Designing a minibinder against a bacterial ArsR-type protein

The target is a bacterial HTH ArsR-type domain-containing protein.

Target sequence: MIVLSNDCFIKGVATIKNKEMLHDHGQDLSYVLKCMPDVQFFLDGAAVFQQLCDGSRLRILWLLCHCEECGHNISAALGMSPASVSHHLKTLKLHELIKSRRVGKEVYYSLADSEKARLVHQMVDDFFKMSCPLKGL

Starting binder: GPGLSAEEYVDANIALLSLDDQEAILEATEDPDLRRRVLRAFRDFAREMAGGPTEDERALWRRFE

Predicted structure:
């Protein structure tokens, strides 16, 4: 006999089991969980996605998905202060979404070659293409 | 208060500073201790953010060390 209560010791082993065991709804949840990445993968992923959660940083990122530019031109083209651009570039570089190189007297920025950066590029292109008024022309 | 120190200005704008900007900041920074901190900021950025210093960068910095 099974007692469905918070009483852990009245044949309530089934109650404890029910709290700790997955409910069987005809779904293959246990198999899905065996395929689940380690929790650190999700934390690392969240840090990358967080870089997309600032409108100004997203504008910079969109630009660098499609060209290589120096910080001065990024600031001028986007109408953002130099300090704001500098802050966002450092943050994007820290998270390995962009790369940089000095060319002559200027530092130029572009999208990084990492898998993270390729994923972000694809997301940005797909998201903004959904809003394009000229799609299908 | 008064305007930003050279170190504060560099920290806020480092990712946009050209070599001409770096030179102008170093020339205007007369305090030896402040100059050392500014040079450290330039070196740290090159090492950590720009893939290591170029010869042009090293040549510039040596002039003010």

Every structure and binding outcome here comes from prediction rather than measurement.

The first candidate, Asn13Asp, is predicted to be strongly deleterious. Asn13, in the binder's first helix, only grazes the target's Pro82, Ala83 and Ser86, yet with aspartate no reliable complex emerges. A negative charge may be costly beside these uncharged residues. The starting binder remains the parent sequence, the baseline for comparison.

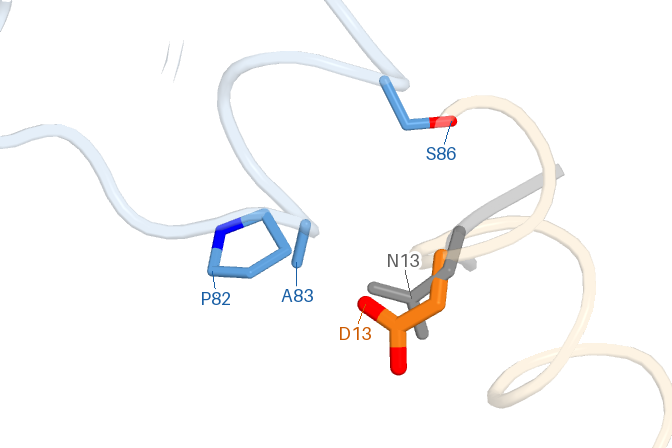
Asn13Asp near Pro82, Ala83 and Ser86, with the old side chain gray, the new one orange and target residues blue. Dashes in these pictures mark polar contacts in a single prediction; the text counts only contacts that most of the models share.

Ala12Pro is also computed to be highly unfavorable. The backbone of Ala12 hydrogen bonds to the target's Ser86, and with proline the binding mode becomes uncertain. Proline lacks a backbone NH and probably distorts the first helix here.

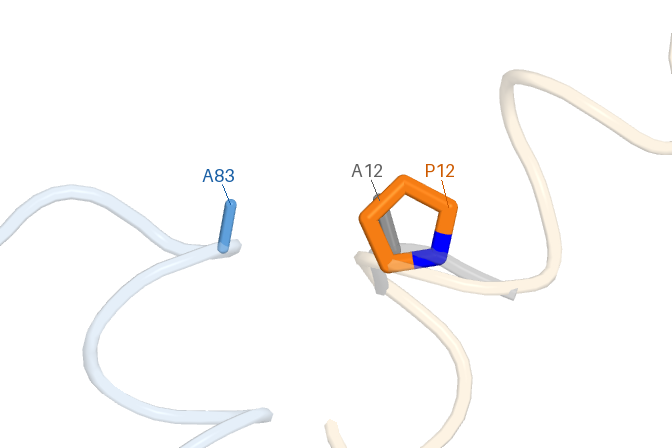
Ala12Pro beside the target's Ala83.

With Ala15Tyr/Ser18His/Ala50Gln, predicted affinity is lower. Tyr15, in the first helix, keeps alanine's contacts and extends its packing to the target's Lys90, Lys93 and Tyr109. The loop residue His18 settles against target Glu106, while position 50 still just brushes Ser100. However, the binder's Asp11 and Ile14 lose interactions with Lys90, suggesting that the ring crowds its neighbors.

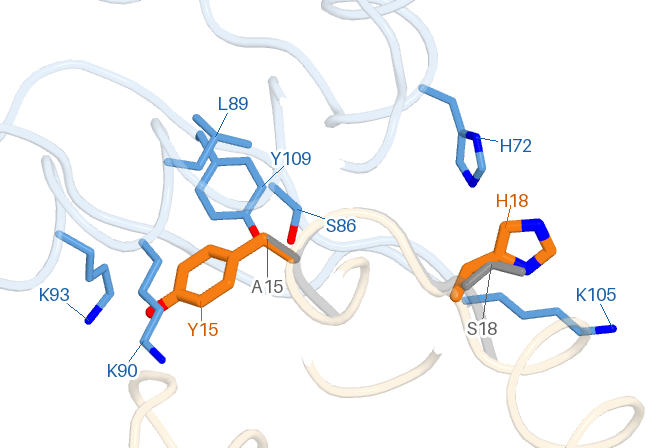
Ala15Tyr and Ser18His, with target residues including Ser86, Lys90, Lys105 and Tyr109.

Met49Pro/Gly52Glu/Glu57Asp brings a predicted gain and becomes the parent sequence. In the third helix, Met49 lay against the target's Lys90 and Lys93 and hydrogen bonded to Ser100; proline instead meets Lys93 and Glu96. Position 52 stays free, and Asp57, in the fourth helix, preserves the salt bridge to target Arg102. The first helix also benefits: Asp11 forms a salt bridge with Lys90, and Asn13 and Leu16 add backbone hydrogen bonds to Ser86 and His72, respectively. No single change can be credited.

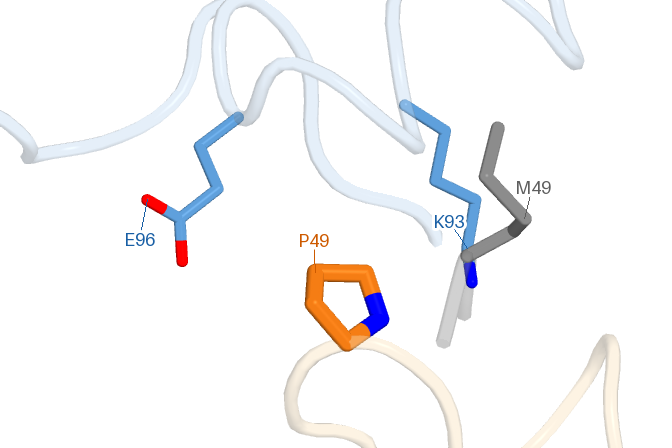
Met49Pro near the target's Lys93 and Glu96, with the old binder laid onto the new pose.

Ser18Gln/Pro49Tyr is predicted to be very damaging. Gln18 leans on the target's Lys105 and Glu106, which serine hardly reached, and Tyr49 trades Lys93 and Glu96 for Ser100 and Val107. The recently gained hydrogen bonds to Ser86 and His72 disappear, perhaps because the larger side chains shift the binder.

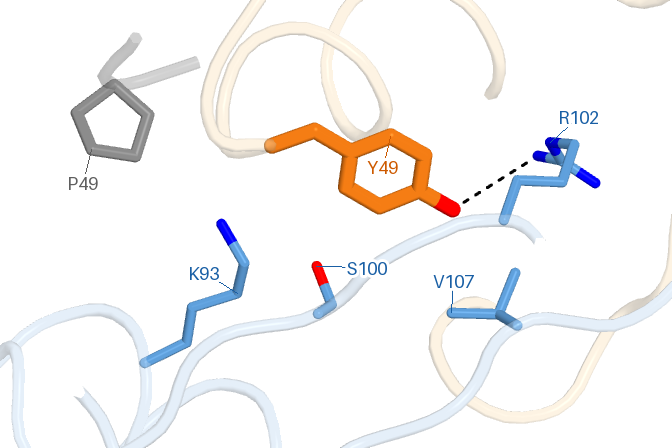
Pro49Tyr among the target's Lys93, Ser100, Arg102 and Val107, with the old binder laid onto the new pose.

For Ala15Asp, the predicted loss is large. Ala15 nestles against the target's Ser86 and Leu89, with backbone hydrogen bonds to Ser86 and Tyr109. Aspartate leaves no dependable complex, plausibly because its short side chain holds a charge against a partly nonpolar surface.

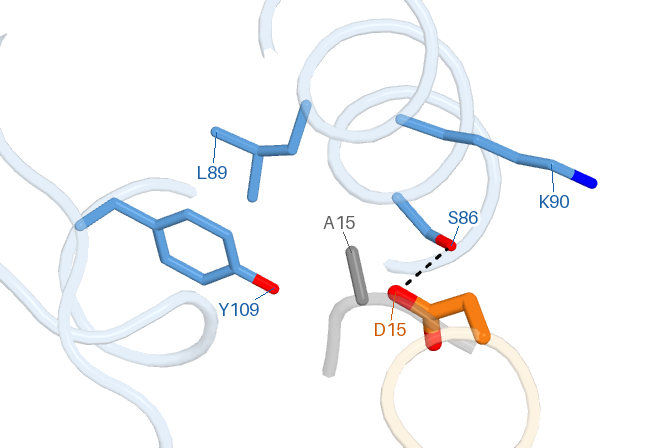
Ala15Asp with the target's Ser86, Leu89, Lys90 and Tyr109.

Asp21Val/Ala46Ile/Asp57Ser is computed to be strongly unfavorable, and the binder can no longer be placed with confidence. Asp21, in the second helix, has no lasting target contact, and Ala46, in the third, only skims Lys93. Removing Asp57's salt bridge to the target's Arg102 is one suspect, though valine and isoleucine also suit helices less well than alanine does.

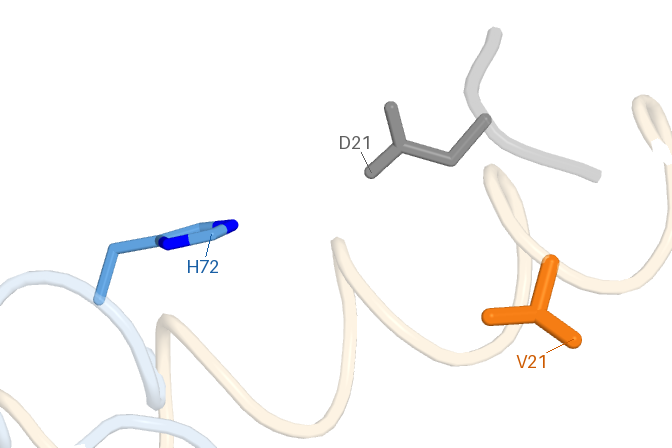
Asp21Val near the target's His72, with the variant laid onto the parent's pose.

Predicted affinity is much lower for Asp11Thr/Asn13Ser. Thr11 gives up both the salt bridge and the hydrogen bond to the target's Lys90, and Ser13 loses the hydrogen bond to Ser86. The binder's Ala12 and Leu16 shed hydrogen bonds too, so the whole first helix seems to loosen.

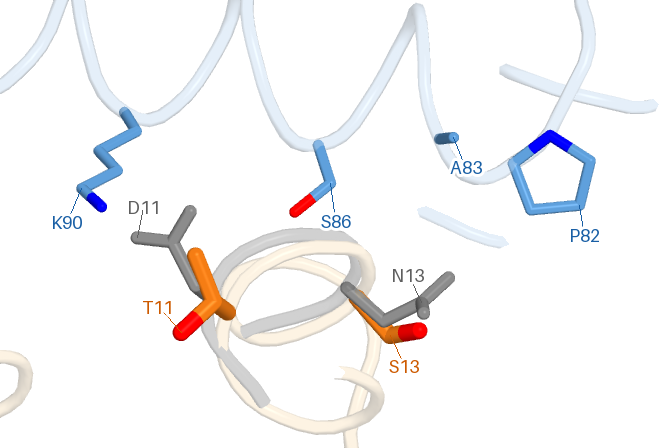
Asp11Thr and Asn13Ser with the target's Pro82, Ala83, Ser86 and Lys90.

Ala50Leu is predicted to be beneficial and joins the parent sequence. Alanine at this third-helix position had no stable contact. Leucine reaches the target's Glu96 and Lys99 and makes a backbone-to-backbone hydrogen bond with Ser100, as does the binder's Glu52, while Pro49 gains a hydrogen bond to Lys93. The larger nonpolar side chain appears to hold this segment against the target's strand.

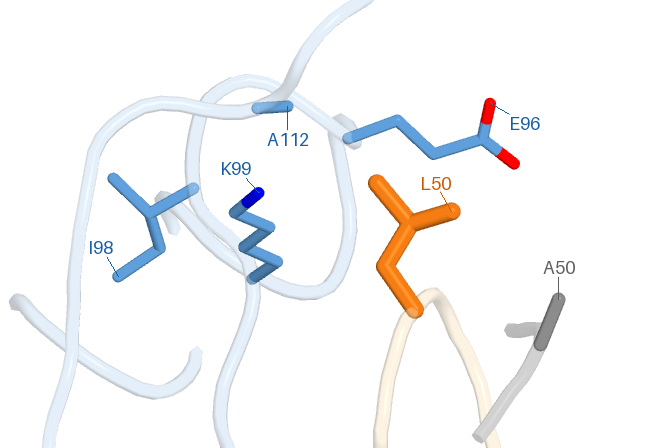
Ala50Leu with the target's Glu96, Ile98, Lys99 and Ala112.

Ser18Gly/Asp20Gln/Phe45Glu gives a steep predicted loss, with no trustworthy binding mode. In the parent, Ser18 touches the target's Lys105, Asp20 forms a salt bridge with it, and Phe45, in the third helix, rests on Lys90, Lys93 and Tyr109. The candidate removes a charge pair and an aromatic surface while making a loop more flexible, and any of these could be responsible.

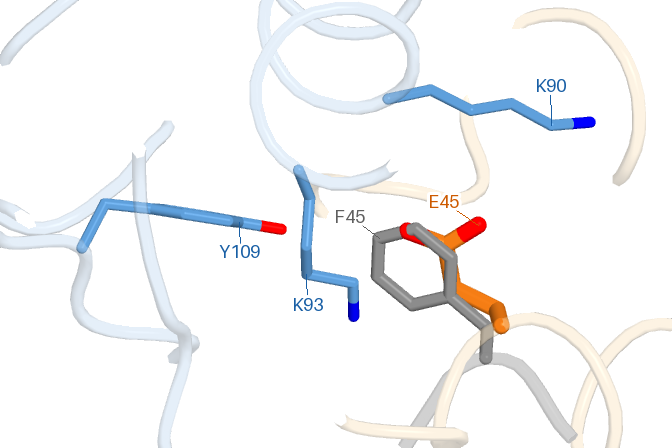
Phe45Glu with the target's Lys90, Lys93 and Tyr109.

Ala12Glu/Leu50Phe is computed to be unfavorable. Glu12 retains the backbone hydrogen bond to the target's Ser86, and Phe50 keeps leucine's contacts while adding Ala112 and Ser114. Pro49, though, loses its hydrogen bond to Lys93. The ring may displace its neighbor, but the new charge at position 12 could also contribute.

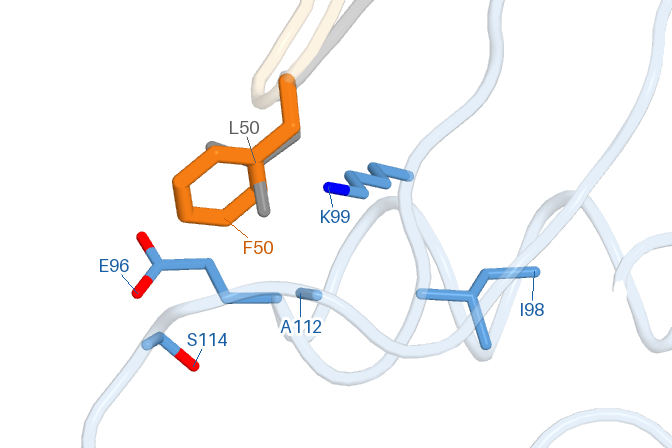
Leu50Phe with the target's Glu96, Ile98, Lys99, Ala112 and Ser114.

Asn13Ser/Asp20Asn is predicted to be severely deleterious, and the modelled complex becomes unreliable. Asn13 now only brushes the target's Ala83 and Ser86, whereas Asp20, in the second helix, pairs with Lys105. Asparagine mimics aspartate's shape without its charge, which points to the salt bridge, although Ser13 also appeared in an earlier predicted loss.

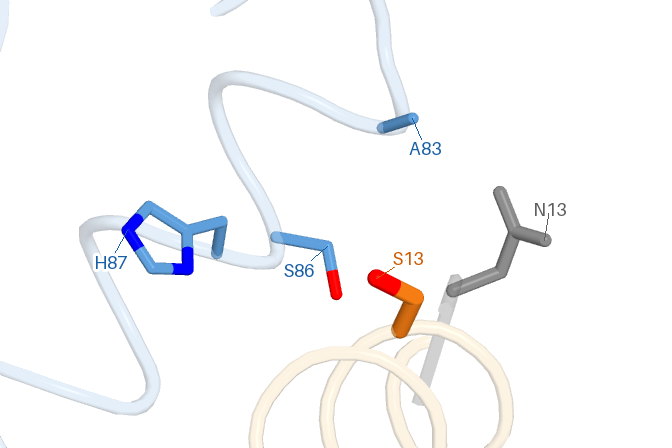
Asn13Ser near the target's Ala83, Ser86 and His87, with the variant laid onto the parent's pose.

With Ala15Lys, predicted affinity falls sharply and no convincing complex forms. The snug site against the target's Ser86 and Leu89 has now disfavored both charges. Lysine probably demands too much room, and may be repelled by the target's Lys90.

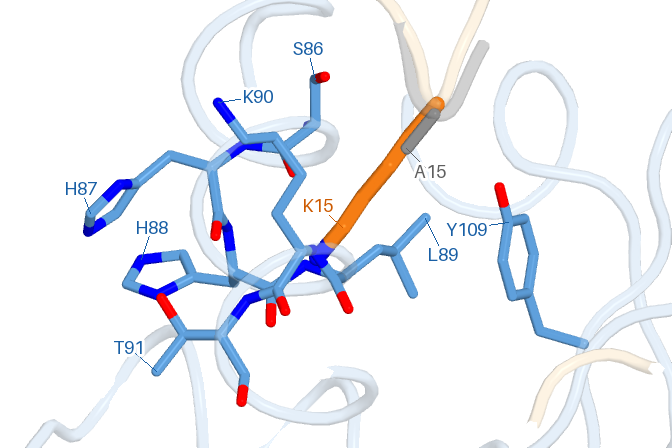
Ala15Lys among target residues including Ser86, Leu89, Lys90 and Tyr109, with the variant laid onto the parent's pose.

Pro49Asn/Leu50Pro/Glu52Arg is predicted to be highly damaging, leaving the binder's placement in doubt. In the parent, this stretch contacts the target from Lys93 to Arg101. Proline at 50 removes leucine's bulk and likely disrupts backbone bonding to Ser100, while Arg52 puts a positive charge where glutamate lay against the target's Arg101.

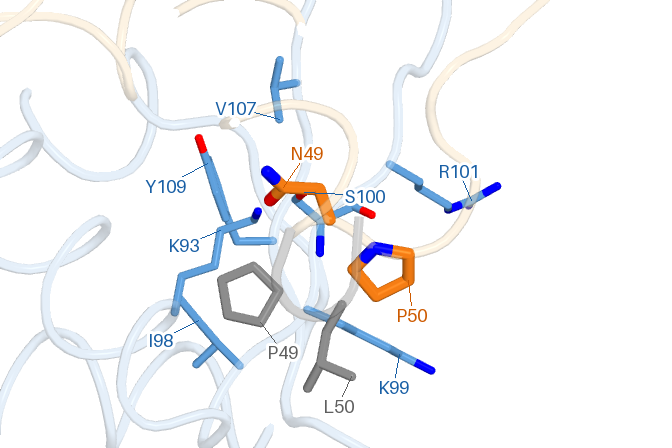
Pro49Asn and Leu50Pro near target residues including Lys93, Lys99, Ser100 and Arg101, with the variant laid onto the parent's pose.

Asp21Glu is predicted to be neutral, and the parent sequence stays. The longer side chain just reaches the target's His72, where aspartate had no lasting contact. Keeping the charge at this peripheral position seems to alter little.

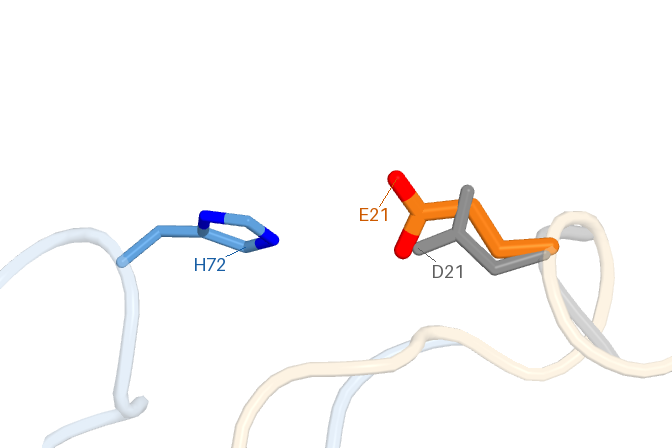
Asp21Glu beside the target's His72.

For Asn13Leu/Glu48Trp, the predicted loss is large and the binding mode unresolved. Asn13 sits lightly against the target's Ala83 and Ser86, and the backbone of Glu48, in the third helix, hydrogen bonds to Lys93. Both polar residues become hydrophobic, but these sparse contacts do not explain so large an effect.

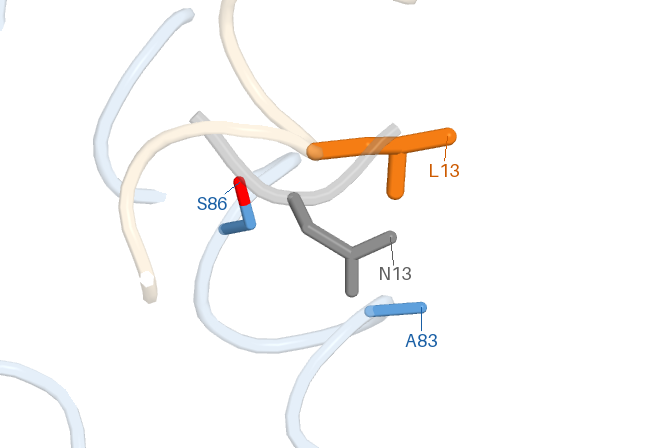
Asn13Leu near the target's Ala83 and Ser86, with the variant laid onto the parent's pose.

Pro49Met/Glu65Gln is computed to be favorable and is carried forward. Methionine gives up proline's contacts with the target's Leu94 and Glu96, but again lies along Lys90 and Lys93 and hydrogen bonds to Ser100 through its backbone. The binder's Leu50 now meets Ser100 and Arg101, and Phe45 meets Val107, although Asp11's salt bridge and Ala12's hydrogen bond are lost. Position 65 stays away from the target, so methionine is the likelier cause, perhaps by working together with Leu50.

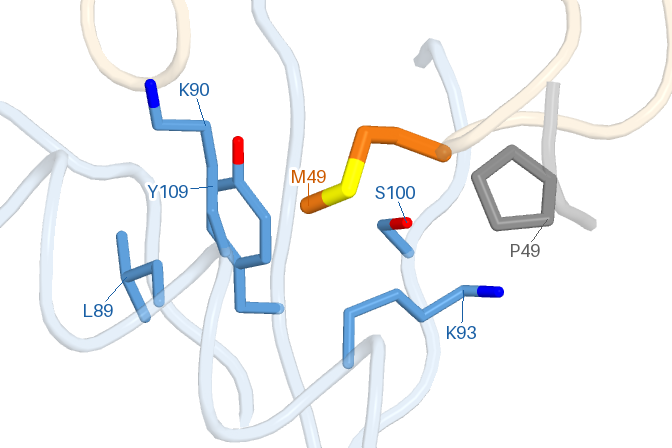
Pro49Met with the target's Leu89, Lys90, Lys93, Ser100 and Tyr109, with the old binder laid onto the new pose.

Predicted affinity is lower with Ala15Glu/Leu17Phe/Phe45Trp. Glu15 adds a hydrogen bond to the target's Ser86 and contact with Lys90, Phe17 only grazes Arg102 and Val107 from its loop, and Trp45 stays on Val107. Asp11's salt bridge and Ala12's hydrogen bond return, but Ile14 loses its hold on Ser86 and Lys90, and Met49 leaves Lys90. As with tyrosine, a larger residue at 15 may crowd out its neighbors.

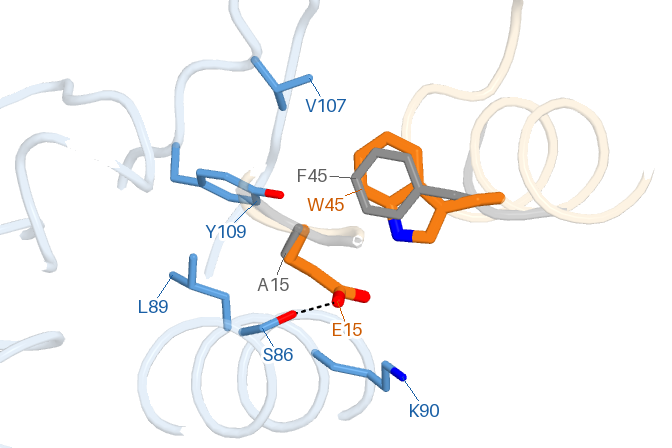
Ala15Glu and Phe45Trp with the target's Ser86, Leu89, Lys90, Val107 and Tyr109.

The best design is the Pro49Met/Glu65Gln candidate, which differs from the start by Ala50Leu/Gly52Glu/Glu57Asp/Glu65Gln. Its interface is modelled with confidence, and its predicted affinity is far higher than the starting binder's.

Final binder: GPGLSAEEYVDANIALLSLDDQEAILEATEDPDLRRRVLRAFRDFAREMLGEPTEDDRALWRRFQ

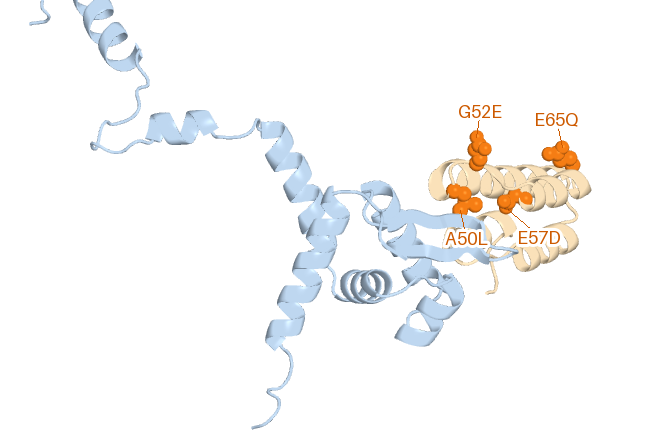
The final complex, with the target pale blue, the binder pale orange and side chains that differ from the start as orange spheres.

The predictions favor a first helix that fits closely against the target around Ser86, with a small alanine at binder position 15, flanked by nonpolar Ile14 on Lys90 and Leu16 on Gly71, Pro82 and Val85. Asparagine is preferred at 13 despite its light contacts, since every candidate replacing it fares much worse.

Further along, they favor medium-sized nonpolar side chains: the binder's Leu19 on Arg102 and Lys105, Met49 along Lys90 and Lys93, and Leu50 on Ser100, Arg101, Arg102 and Val107, supported by Phe45. Acidic residues at binder positions 11, 20 and 57 complement the target's Lys90, Lys105 and Arg102, though these were only tested alongside other changes.

The predictions argue against proline at 12, a charge at 13, charge or bulk at 15, and removal of those acids. Candidates with aromatic rings at 49 or 50 also fare worse, and added contacts often come at the expense of existing ones.